Designing a nanobody against RlpA

An arginine, long and tipped with a flat, positively charged group, sits in a loop of RlpA, a probable endolytic peptidoglycan transglycosylase from Bacteroidota. This protein was the target, and the binder was a nanobody. Every structure and outcome here was computed: a model's assessment of the interface decided each ranking, and nothing was measured.

Target sequence: MLTTRYIRNLTLLAGCLFCLCSCARKITESGKASYYADKFEGRRTASGEKFHQRKLTAAHRTLPFGTKVKVINLANGRSVKVRINDRGPFVQGRIIDLSKKGARKLGIINTGVAPVEIKYKKRK

Starting nanobody: QVQLQESGGGLVQAGGSLRLSCAASGRTISDLELGWYRQAPGKERELVATIFINGNTLYADSVRGRFTIARDNAKNTVYLQMNSLNPEDTAVYYCNAIRTYGGGSYADQYWGQGTQVTVSS

Numbering runs sequentially along each chain, without an antibody scheme. Each round edited the current lead and was compared with it. The starting design had no reliable pose, so its residues had no known contacts.

Round one tried G104R, replacing a flexible glycine in the binder's CDR3 with a long, charged side chain. It ranked lower. The pose stayed uncertain, leaving no contacts to explain why.

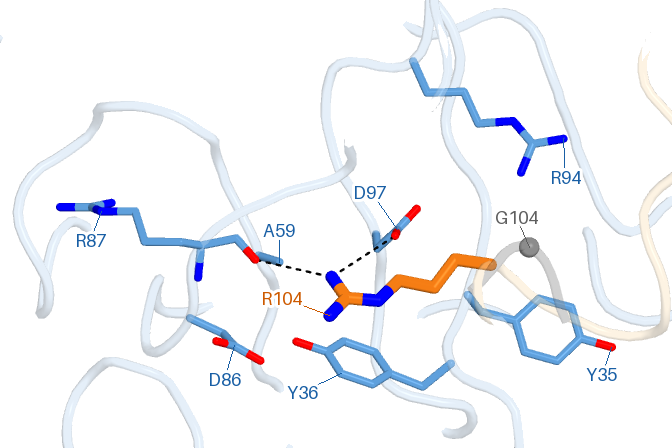
G104R near target Tyr35, Arg94 and Asp97, with the old side chain gray, the new one orange and target residues blue. Only one of the repeated predictions is pictured each time, with dashes for its possible hydrogen bonds; the text goes by what most predictions agree on, which may be fewer bonds.

Round two paired F52W, a larger ring in CDR2, with S105M, a longer, nonpolar side chain in CDR3. The pair ranked below the start. Neither edit could be judged separately, and no dependable pose emerged.

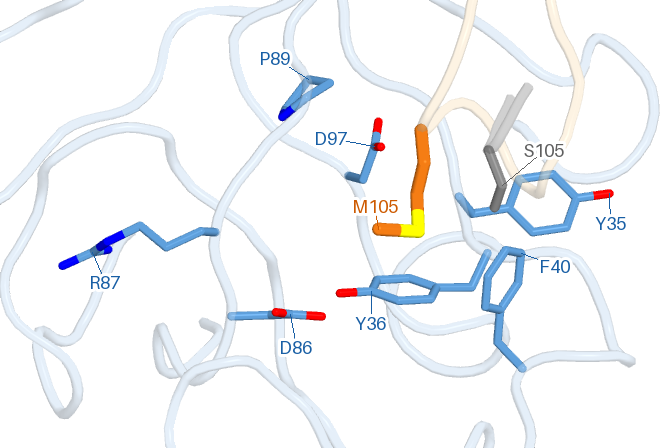
S105M with target Tyr35, Tyr36 and Phe40.

In round three, G104Y put an aromatic ring at the same glycine as before. This also ranked lower, with the placement still unresolved. Both substitutions may have cost useful backbone freedom.

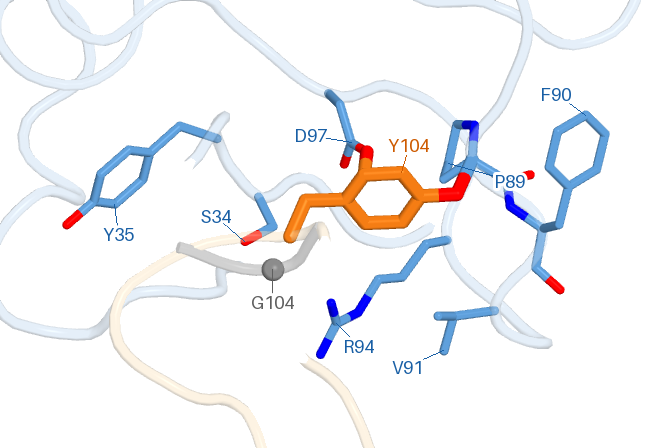
G104Y with target Tyr35, Phe90 and Arg94.

Round four exchanged small hydroxyl side chains for larger polar ones, through T50Q in CDR2 and S105H in CDR3. The ranking fell, and the model offered no trustworthy contacts to account for it.

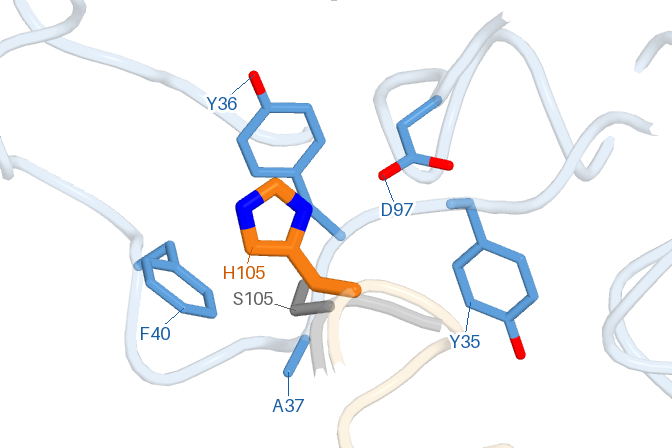
S105H with target Tyr35, Tyr36 and Ala37.

Round five added aromatic bulk to CDR3 with T100W and G103Y. The design ranked lower and again lacked a settled pose, so the starting sequence remained the current lead.

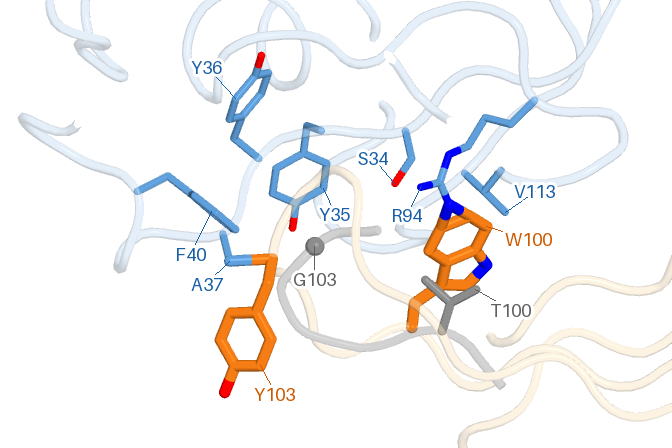
T100W and G103Y with target Tyr35, Arg94 and Val113.

Round six tried Q109E, turning a neutral CDR3 amide into a similarly sized acid. It ranked higher and became the current lead. A credible pose appeared, with the binder's Glu109 resting against target Val91 and hydrogen bonding to the backbone of target Gln92. A carboxylate accepts hydrogen bonds well, which may have helped anchor it to this loop.

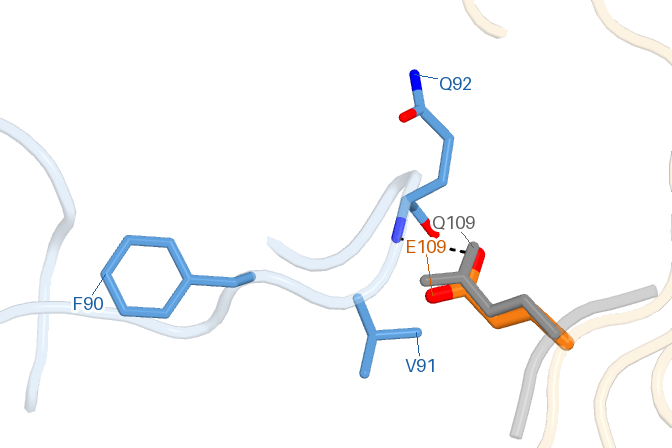
Q109E with target Phe90, Val91 and Gln92.

Round seven combined T100N and Y106V in CDR3. The binder's Thr100 had hydrogen bonded to target Arg94 and touched Val113, while its Tyr106 lay against target Ala37 and Lys39, hydrogen bonding to the lysine. The pair ranked far higher, and both edits were kept. Asn100 retained the bond to Arg94, and Val106 met Phe40 in a target helix. The binder's Gly103 gained a backbone-to-backbone hydrogen bond with target Tyr35, although its Ser105 and Ala107 lost their packing on target Ala37 and Val91, respectively. CDR3 probably settled more favorably along the target's strand, but neither edit could take sole credit.

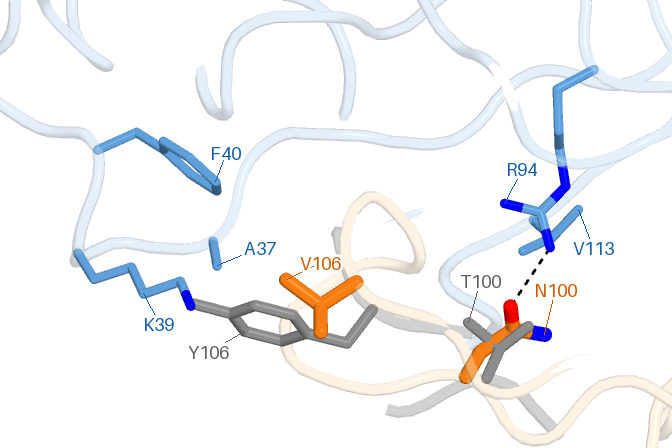
T100N and Y106V with target Lys39, Phe40 and Arg94.

Round eight made F52W and L58F in CDR2. The binder's Phe52 had nestled against target Lys32, Val113, Ala114 and Pro115, and its Leu58 against target Gly31 and Pro115. The variant ranked far lower. Its pose became unreliable, perhaps because this largely nonpolar patch could not accommodate the added bulk.

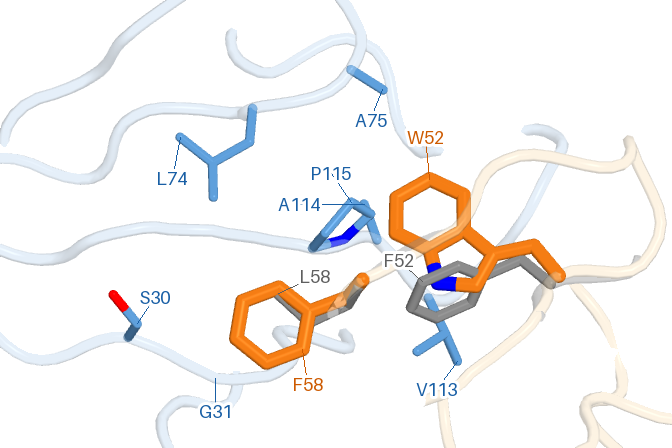
F52W and L58F, overlaid on the earlier pose, with target Gly31, Val113 and Pro115.

Round nine brought G104N and S105A to CDR3. The binder's Gly104 had hydrogen bonded through its backbone to target Arg94. Its Ser105 had touched target Tyr36 and bonded to the backbones of target Tyr35 and Ala37. The ranking dropped steeply, and the model could no longer place the binder. Losing glycine's flexibility, serine's hydroxyl or both may have undone this network, consistent with the earlier substitutions at these positions.

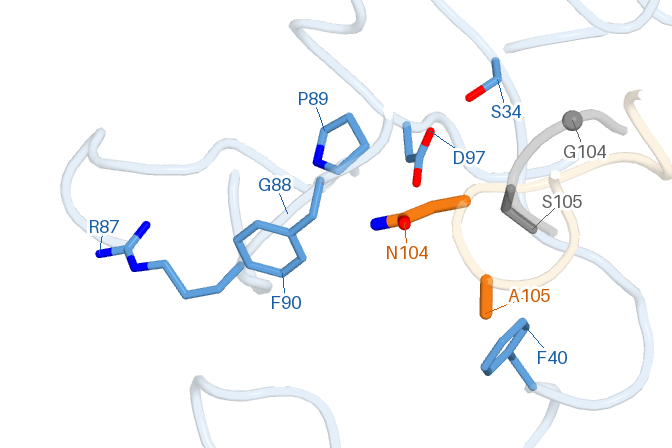
G104N and S105A, overlaid on the earlier pose, with target Ser34, Phe40 and Asp97.

Round ten tested E33V in CDR1. The binder's Glu33 had lain against target Lys32 and formed salt bridges with it and Arg94. Valine ranked much lower. No convincing pose survived, probably because a short hydrocarbon side chain could not pair with those positive charges.

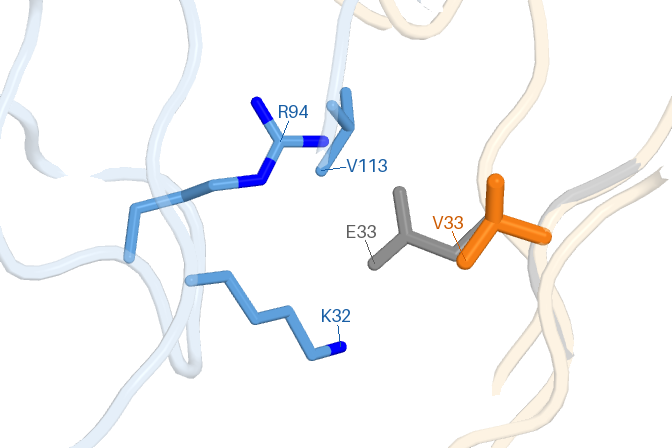
E33V, overlaid on the earlier pose, with target Lys32, Arg94 and Val113.

Round eleven joined F52M in CDR2 with I98Y in CDR3. The binder's Phe52 had occupied the patch around target Val113 and Pro115, whereas its Ile98 only grazed target Lys32, Val91, Gln92 and Arg94. This pair ranked well below the current lead and had no clear pose. Methionine may have fitted less well than phenylalanine, or tyrosine may have crowded the interface.

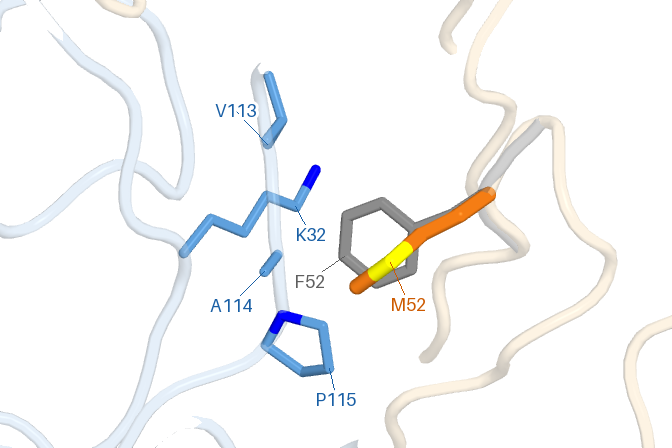
F52M, overlaid on the earlier pose, with target Lys32, Val113 and Pro115.

Round twelve introduced N56V in CDR2 and I98V in CDR3. The binder's Asn56 had just brushed target Ala75, and its Ile98 still made only glancing contacts. Together the edits ranked higher, giving a new current lead. Val56 packed against target Ala75 and Pro115, Val98 lightly touched target Val91 and Arg94, and the binder's framework Tyr37 gained contact with target Gly93. A better nonpolar match at position 56 was a plausible cause, though trimming position 98 may also have eased the fit.

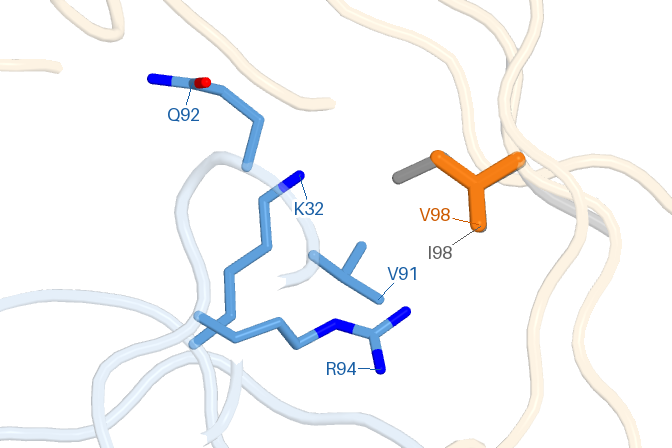
I98V with target Lys32, Val91, Gln92 and Arg94.

Round thirteen applied G102S and G103D to CDR3. These glycines had made backbone-to-backbone hydrogen bonds with target Ala37 and Tyr35, respectively. The result ranked far lower. The binder's Ser102 now bonded through its backbone to target Tyr35, and its Asp103 only skimmed target Tyr35, Tyr36 and Ala37. Elsewhere, its Glu33 lost the salt bridge to target Arg94, its Leu47 left target Lys32, and its Val56 left target Pro115. The added side chains probably reshaped the loop and shifted the whole binder.

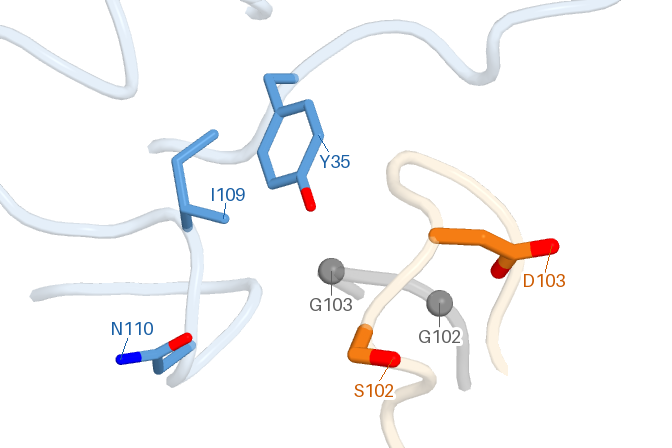
G102S and G103D, with the old binder overlaid on the new pose, near target Tyr35, Ile109 and Asn110.

Round fourteen made L58N in CDR2, where the binder's leucine had covered target Gly31 and Pro115. The design fell far down the ranking and lost its defined pose. A polar amide probably suited this surface poorly. With the earlier phenylalanine variant, this suggested that both size and nonpolar character mattered.

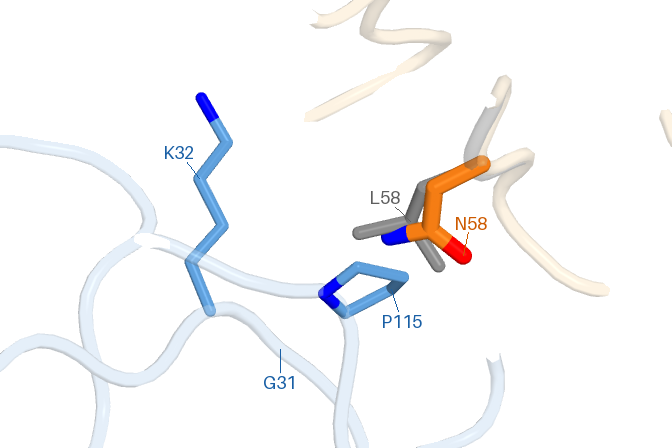
L58N, overlaid on the earlier pose, with target Gly31, Lys32 and Pro115.

Round fifteen tried E33D, shortening the CDR1 acid that had paired with target Lys32 and Arg94. It ranked far lower. The pose was again uncertain despite the retained charge. Since valine had also ranked far lower, the position seemed to need both glutamate's charge and its reach.

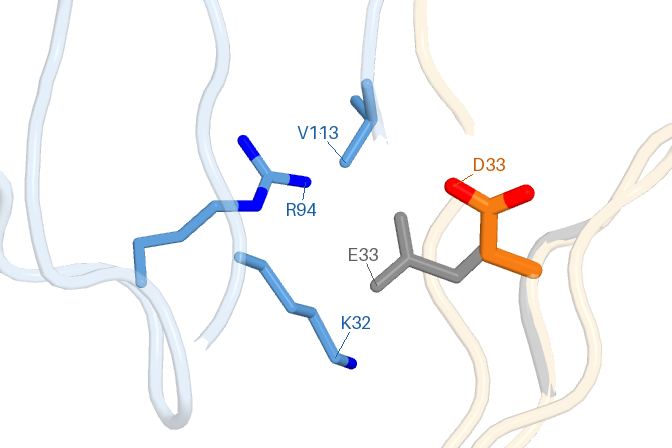
E33D, overlaid on the earlier pose, with target Lys32, Arg94 and Val113.

The best design overall came from round twelve and carried N56V, I98V, T100N, Y106V and Q109E. It ranked far higher than the start, with a confidently predicted interface.

Final nanobody: QVQLQESGGGLVQAGGSLRLSCAASGRTISDLELGWYRQAPGKERELVATIFINGVTLYADSVRGRFTIARDNAKNTVYLQMNSLNPEDTAVYYCNAVRNYGGGSVADEYWGQGTQVTVSS

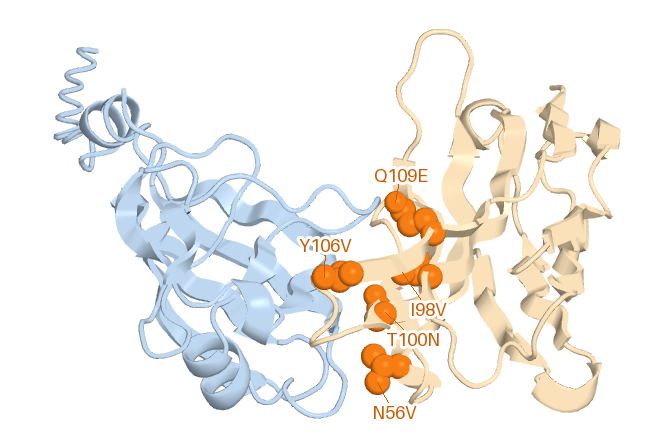
The final complex, with the target pale blue, the binder pale orange and side chains that differ from the start as orange spheres.

The predictions favored a binder that met target Lys32 and Arg94 with a long acid, Glu33. The binder's Tyr37 and Thr50 also hydrogen bonded to that lysine, and its Asn100 to the arginine. Along the target loop, the binder's Glu109 bonded to the Gln92 backbone while its framework Trp111 packed against that residue.

Around target Pro115, the model preferred fitted nonpolar side chains: the binder's Phe52, Val56 and Leu58. Beside target Tyr35 to Ala37 and Arg94, it favored the binder's glycines at 102 to 104 and its small Ser105, with Val106 against target Phe40. Several of these preferences rested on paired edits and were therefore less certain.

The changes to avoid, by these predictions, were shortening or neutralizing the binder's Glu33, making Leu58 polar, replacing Phe52, adding bulk at 58 or 98, and altering the glycine-rich CDR3 stretch through Ser105.